# Fitting a nanobody to a LuxR-type helix-turn-helix protein

The site on this target, an HTH LuxR-type domain-containing protein from Bacillota, poses a mixed chemical problem. Its helices present leucine, isoleucine, methionine and tyrosine side chains, while a neighbouring loop presents serine, glutamine and exposed backbone. A binder must cover the greasy surface while compensating the polar groups for the water they lose.

Target sequence: MSTYRPEKILDRLTPREIELLQKLVQSQSMKELAKELYISERTLYNHLTNIYSKLDASNLIEAYNKAMELGYINPVM

Starting nanobody (VHH), 118 residues: QVQLVQSGGGLVQAGGSLRLSCAASVRISSIFKIGWYRQAPGKQRELVADIIAGSRTNYADSGKGRFTISRDNAKNTVYLQMNRLKPEDTAVYYCHAWSLGDIDFGAWGQGTQVTVSS

Co-folded model of the target and the binder:
């Protein structure tokens, strides 16, 4: 660890949180999404809670759209 | 808890049109993903079209250019307009909705048979 630049760590999405948002469009259920991510449904809810806090979002639609606006994920065509 | 009630479908001659309807028991503007799948005998259920993140439409290649998904927020209903129907479109059509966070649910409609005769 040679250089540390403090970021607003609580405001950045982790790679795992980005992956979650990317897989949403292909999933059909909470169970399927959790399976695709190799995590429990409880862990999935914890990720969602963190994503909402970091993006200042109140629901999944808002969080997904804010993530696109911020460049974390690509638009769905 | 969330219910999706389908209507429409039936028997139609090739070249004809049908409109499928799916009424939701929750506001469709709050649903992350809602759309239509179909399953023909001996085949896996496949995506036909959906609306994602409140407004973004996505279409499978099999119906692209012939099928249109739309919504009416006042009626709380999503529609699949199917034009220029082919015998290969014969299947049971299912409405599916999925959301996480505010309202966590996944739901399937009861299914509607679409049969296209030659």

Numbering is sequential along each chain and follows no antibody scheme. All structures and binding effects here are computed estimates, with no experimental test behind them. Each step makes substitutions in the template, the best design so far, and they are carried forward only if the variant improves on it.

## 1. Asn58Arg and Ile103Tyr

Against the target, the Asn58Arg and Ile103Tyr variant is predicted to perform about on par with the template. In CDR2, Asn58 only grazes target Met77, whereas arginine lies against target Val25 and Val76 and hydrogen-bonds to the Val25 backbone. In CDR3, Ile103 has no lasting contact, and tyrosine just reaches target Tyr45. The cost of ordering a flexible arginine may offset its new contacts. The template is unchanged.

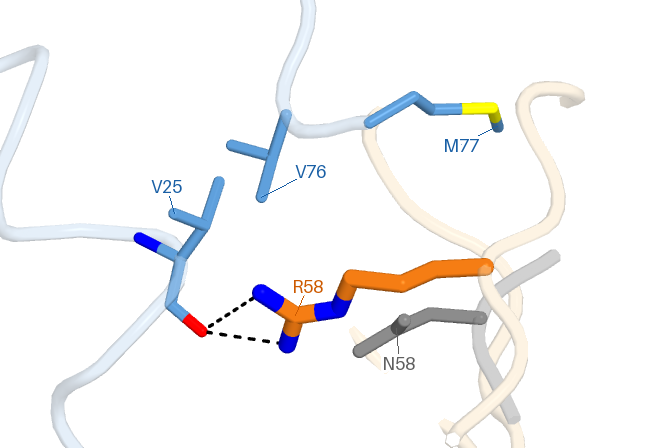
Asn58Arg near target Val25, Val76 and Met77, with the old side chain gray, the new one orange and target residues blue. Dashes in these pictures mark polar contacts in a single prediction; the text follows the consensus of the predictions, so the two can differ.

## 2. Phe32Leu and Arg56Gly

As modelled, the Phe32Leu and Arg56Gly variant may well bind far less tightly than the template. Phe32 of CDR1 rests in a hydrophobic patch formed by target Leu24, Leu60, Ile61 and Tyr64, and Arg56 of CDR2 leans on target Met68. The variant cannot be placed reliably on the target. Leucine probably fills the patch less fully, and glycine has no side chain to offer Met68.

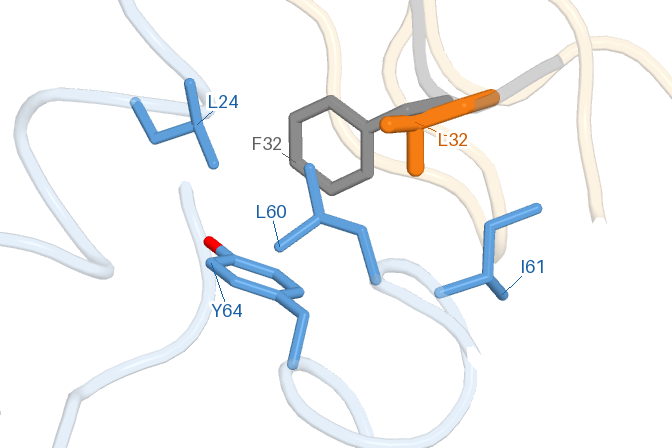
Phe32Leu among target Leu24, Leu60, Ile61 and Tyr64.

## 3. Trp98Ser and Asp104Ile

Following Trp98Ser and Asp104Ile, both in CDR3, the predicted complex is much less stable. Trp98 spreads across target Leu24 and the stretch from Ser27 to Met30, while Asp104 only brushes target Tyr45. No dependable arrangement emerges for the variant. Losing the broad indole ring is the likelier cause, though the two substitutions are not separated.

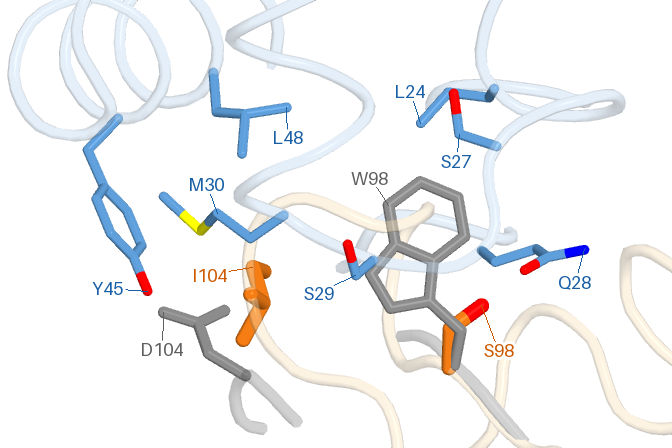
Trp98Ser and Asp104Ile, overlaid on the template's pose, with target Leu24, Ser27 to Met30 and Tyr45.

## 4. Ser30Asn and Ile31Leu

Incorporating Ser30Asn and Ile31Leu is expected to reduce affinity. Both original CDR1 residues barely reach target Ile61, and the variant's position is uncertain. Such marginal contacts do not explain the loss; an effect on the loop that presents Phe32 is one possibility.

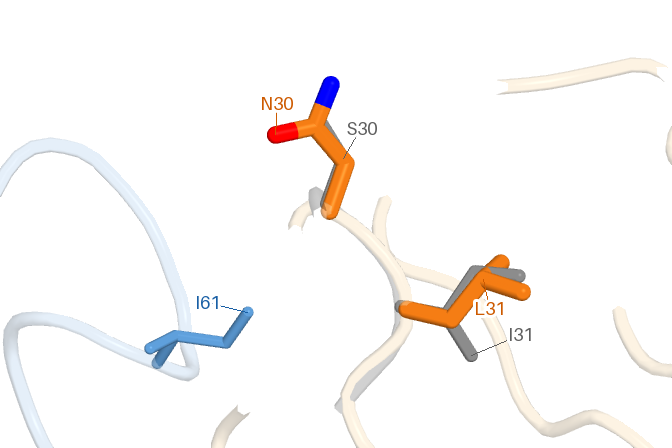
Ser30Asn and Ile31Leu beside target Ile61.

## 5. Phe32Gly and Asp102Gly

With Phe32Gly and Asp102Gly, computed affinity appears far lower than the template's. Asp102 in CDR3 has no persistent target contact, but glycine at 32 removes the whole ring that covers the target's hydrophobic patch. The variant has no clear binding geometry. An uncovered patch is a plausible cause, and the glycines may also loosen their loops.

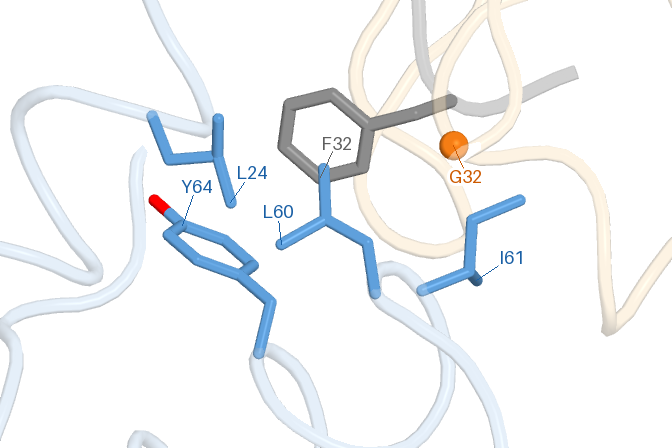
Phe32Gly with target Leu24, Leu60, Ile61 and Tyr64.

## 6. Ile52Thr and Arg56Met

The Ile52Thr and Arg56Met variant is predicted to perform far worse against the target than the template. In CDR2, Ile52 sits against target Val25 and Arg56 against target Met68; what their replacements touch is unresolved. Threonine is smaller and more polar than isoleucine, so it probably suits valine less well. Methionine keeps a long chain but gives up arginine's charge and hydrogen-bond donors, which may also matter.

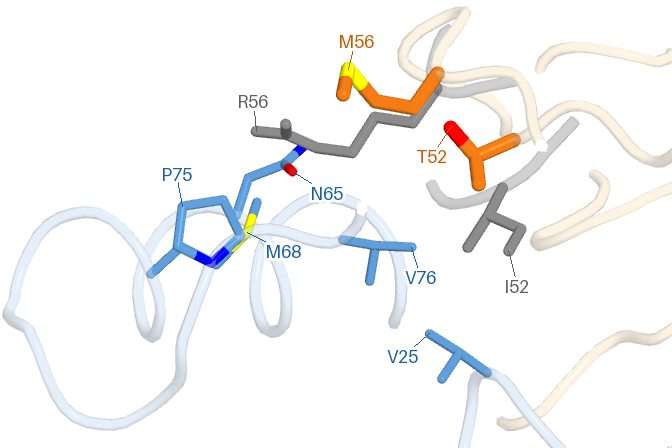
Ile52Thr and Arg56Met, superimposed on the template's pose, near target Val25, Asn65, Met68 and Val76.

## 7. Ser29Trp and Leu100Tyr

By prediction, the variant with binder substitutions Ser29Trp and Leu100Tyr may well bind much less tightly than the template. The binder's Ser29, in CDR1, skims target Ile61, and Leu100 in CDR3 nestles against target Met30 and Leu48. The variant settles into no trustworthy orientation. Both substitutions add bulky rings, so crowding at either position could be responsible.

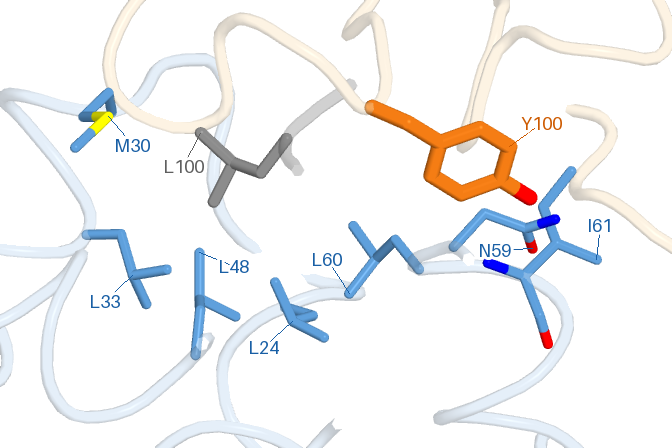
Leu100Tyr, laid onto the template's pose, among target residues including Met30, Leu48 and Leu60.

## 8. Ile31Glu and Phe32Tyr

After Ile31Glu and Phe32Tyr, the modelled complex is far less stable. Ile31 lies at the edge of target Ile61, and Phe32 occupies the hydrophobic patch. With no reliable structure for the variant, the explanation is an inference: a carboxylate and a hydroxyl are costly to strip of water, and this largely nonpolar surface may offer little in return.

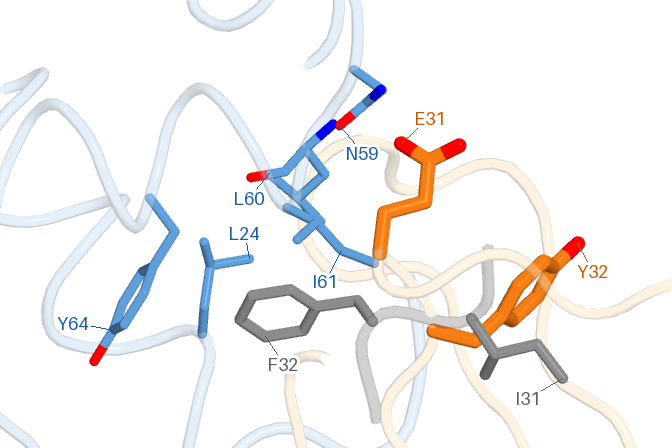
Ile31Glu and Phe32Tyr, overlaid on the template's pose, with target Leu24, Leu60, Ile61 and Tyr64.

## 9. Gly54Met and Trp98Thr

Incorporating Gly54Met and Trp98Thr is predicted to reduce affinity sharply. Gly54 in CDR2 scarcely meets target Ile61, while Trp98 covers the target loop around Gln28. The new contacts cannot be assigned. Like serine in step 3, threonine is probably too small to replace the indole, although methionine at 54 may contribute.

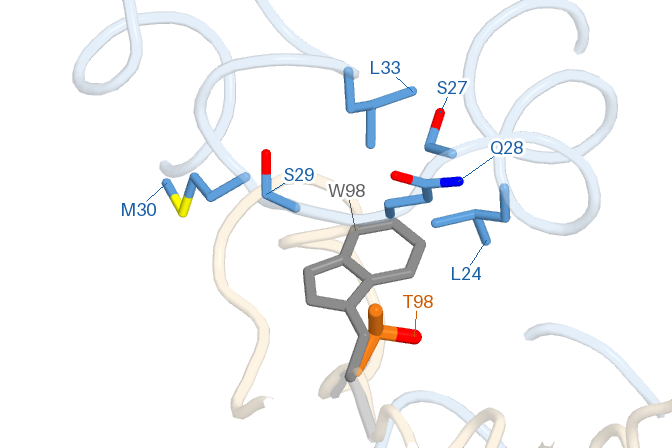
Trp98Thr, placed on the template's pose, with target Leu24, Ser27 to Met30 and Leu33.

## 10. Lys33Arg and Asp104Ala

The predicted affinity of the Lys33Arg and Asp104Ala variant seems far lower than that of the template. Lys33 of CDR1 hydrogen-bonds to the backbone of target Val25 and Ser27, and Asp104 lightly touches target Tyr45. The variant's placement is doubtful. Arginine preserves the charge, but its wide, flat guanidinium may not fit where a compact ammonium group reaches neighbouring carbonyls. A cost from alanine cannot be excluded.

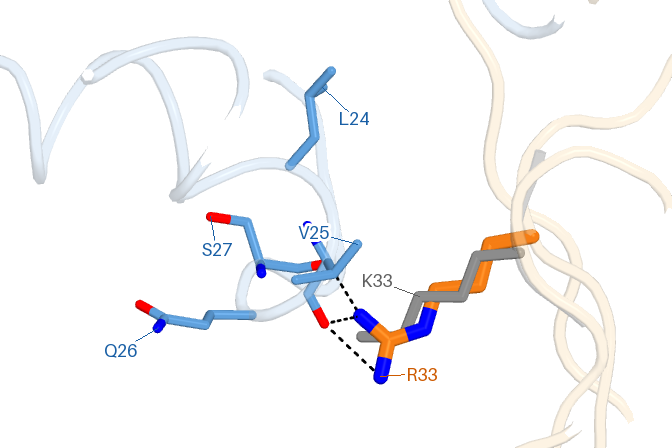
Lys33Arg beside target Leu24, Val25, Gln26 and Ser27.

## 11. Gly54Asn and Thr57Ile

Against the target, the Gly54Asn and Thr57Ile variant is computed to perform roughly as well as the template. Position 54 loses its faint contact with target Ile61, and neither new CDR2 residue engages the target steadily. Elsewhere, Lys33 gains packing against target Val25, Ile52 reaches target Tyr64, and Ser55 hydrogen-bonds to target Asn65. These additions bring no clear advantage, so the template stays.

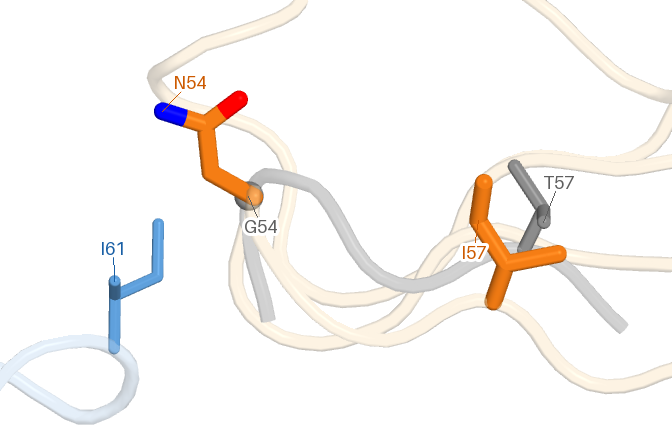
Gly54Asn and Thr57Ile with target Ile61.

## 12. Gly54Leu and His96Tyr

As modelled, the Gly54Leu and His96Tyr variant may well bind less tightly than the template. Gly54 is peripheral, but His96 of CDR3 rests on target Gln28 and hydrogen-bonds to its backbone. No convincing complex is found for the variant. The longer tyrosine may fit poorly against Gln28, or leucine may be awkward in the CDR2 loop.

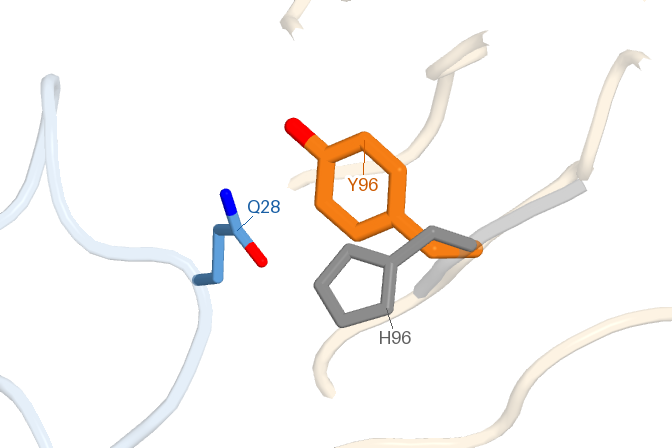
His96Tyr next to target Gln28.

## 13. Trp98Tyr and Gly101Val

Following Trp98Tyr and Gly101Val, the complex is predicted to be less stable. Trp98 spans the target loop, Gly101 only grazes target Tyr52, and the variant's contacts remain uncertain. The loss is milder than in the steps with serine or threonine at 98, suggesting that a smaller aromatic ring partly replaces indole. The accompanying substitutions differ, however, and valine may itself restrict CDR3.

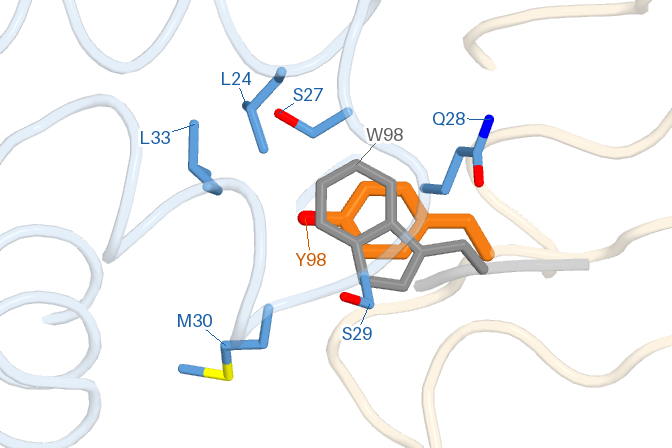
Trp98Tyr with target Leu24, Ser27 to Met30 and Leu33.

## 14. Gly54Asn and Asp104Glu

Incorporating Gly54Asn and Asp104Glu is expected to boost affinity greatly, and this variant becomes the template. Where Asp104 merely brushes target Tyr45, Glu104 lies against target Ser29 and Met30 and hydrogen-bonds to the Met30 backbone. An extra methylene plausibly lets the carboxylate reach the backbone NH. Asn54 makes no steady contact and brings no evident gain in step 11, so glutamate is the likelier contributor, though it is not tested alone.

Nearby contacts adjust. Ile52 gains target Tyr64 and Leu100 gains target Tyr45. Trp98 forms a hydrogen bond to the target Gln28 backbone as His96 loses its own, and the indole no longer rests on target Ser27.

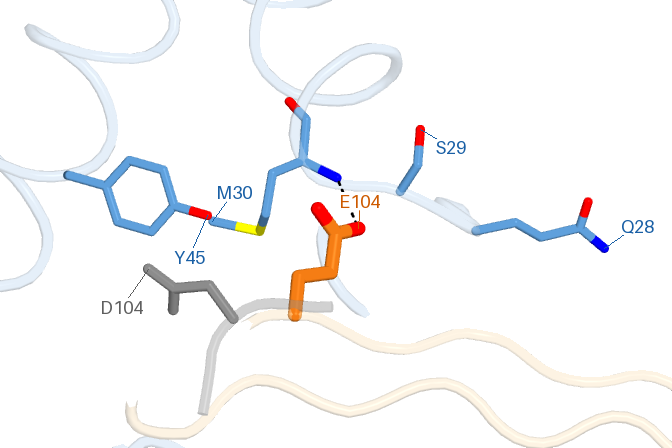
Asp104Glu with target Gln28, Ser29, Met30 and Tyr45.

## 15. Trp98Arg and Leu100Ile

With Trp98Arg and Leu100Ile, modelled affinity appears far below that of the new template. There, Trp98 covers target Leu24 and Gln28 to Met30, and Leu100 contacts target Met30 and Tyr45. The variant has no well-defined position. A flexible, charged arginine probably replaces indole poorly, and isoleucine's branch near the backbone may disturb the packing beside it.

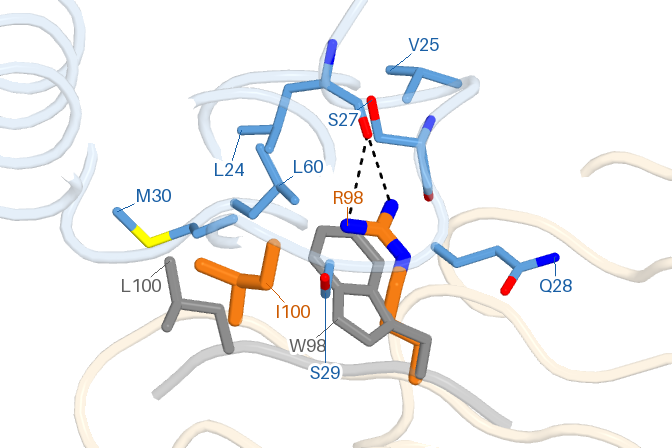
Trp98Arg and Leu100Ile among target residues including Leu24, Gln28, Met30 and Leu60.

## 16. Ser55Thr and Gly106Ile

The Ser55Thr and Gly106Ile variant is predicted to perform far better against the target than the template, and replaces it. In CDR2, threonine keeps serine's hydrogen bond to target Asn65. In CDR3, Gly106 has no stable contact, whereas isoleucine presses against target Ser29. Trp98 regains target Ser27 but loses its hydrogen bond to the Gln28 backbone, and Leu100 reaches target Leu60. Added packing may explain the gain, and both β-branched residues could stiffen their loops; their shares are unknown.

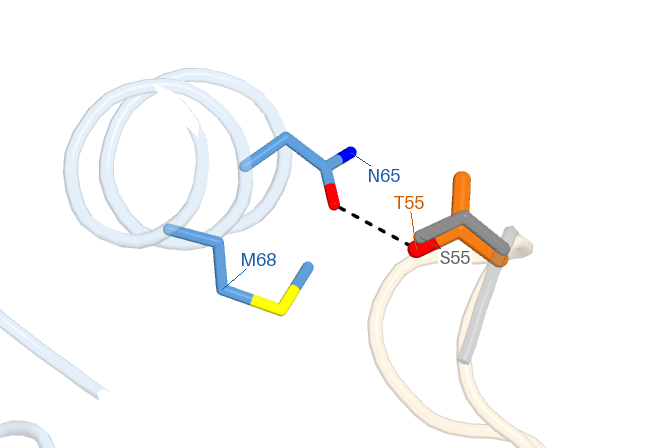
Ser55Thr near target Asn65 and Met68.

## 17. Asn58Arg and Trp98Arg

By prediction, the Asn58Arg and Trp98Arg variant may well bind far less tightly than the template. Residue 58 only skims target Val25, before and after. Arg98 hydrogen-bonds to the backbone of target Ser27 and Gln28 but retains packing only on Gln28. Leu100 and Glu104 gain contact with target Ser29, while Phe32 loses target Ile61 and Lys33 loses its bonds to the target backbone at Leu24 and Ser27. Since Arg58 is tolerated in step 1, position 98 is the likelier cause: new hydrogen bonds apparently cannot repay the lost packing and disturbed neighbours.

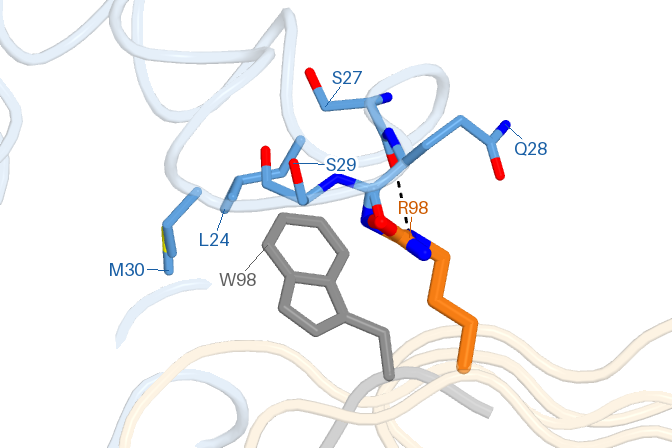
Trp98Arg with target Leu24 and Ser27 to Met30.

## The resulting design

The best design is the template from step 16. It carries Gly54Asn, Ser55Thr, Asp104Glu and Gly106Ile, has a confidently modelled interface, and is predicted to bind far better than the starting nanobody.

Final sequence: QVQLVQSGGGLVQAGGSLRLSCAASVRISSIFKIGWYRQAPGKQRELVADIIANTRTNYADSGKGRFTISRDNAKNTVYLQMNRLKPEDTAVYYCHAWSLGDIEFIAWGQGTQVTVSS

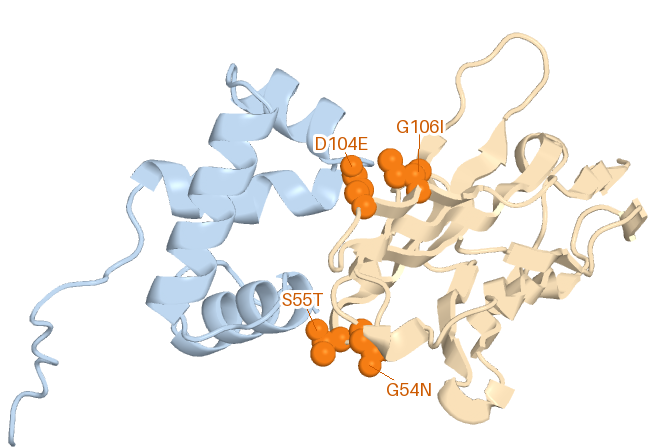
The whole final complex, with the target pale blue, the binder pale orange and side chains that differ from the start as orange spheres.

## What this target wants from a binder

The predictions favor two aromatic anchors: phenylalanine at binder position 32, against target Leu24, Leu60, Ile61 and Tyr64, and tryptophan at 98, across target Leu24 and Ser27 to Met30. Aliphatic side chains extend this cover, with Ile52 on target Val25 and Tyr64, Leu100 on target Met30 and Leu60, and Ile106 on target Ser29.

They also favor polar groups of suitable reach. Lys33 bonds to the target backbone at Leu24, Val25 and Ser27, and Glu104 to that of Met30. Framework Tyr37 and CDR3 His96 hold target Gln28, while Thr55 and Arg56 hydrogen-bond to target Asn65 and Tyr64, respectively.

Because substitutions come in pairs, advice on any single position is an inference. With that limit, the predictions argue against shrinking either anchor or making it more polar, against bulky rings at binder positions 29 and 100 together, and against assuming that a swap such as lysine to arginine is harmless. They favor keeping the core intact and adding contacts from CDR3 positions at its edge.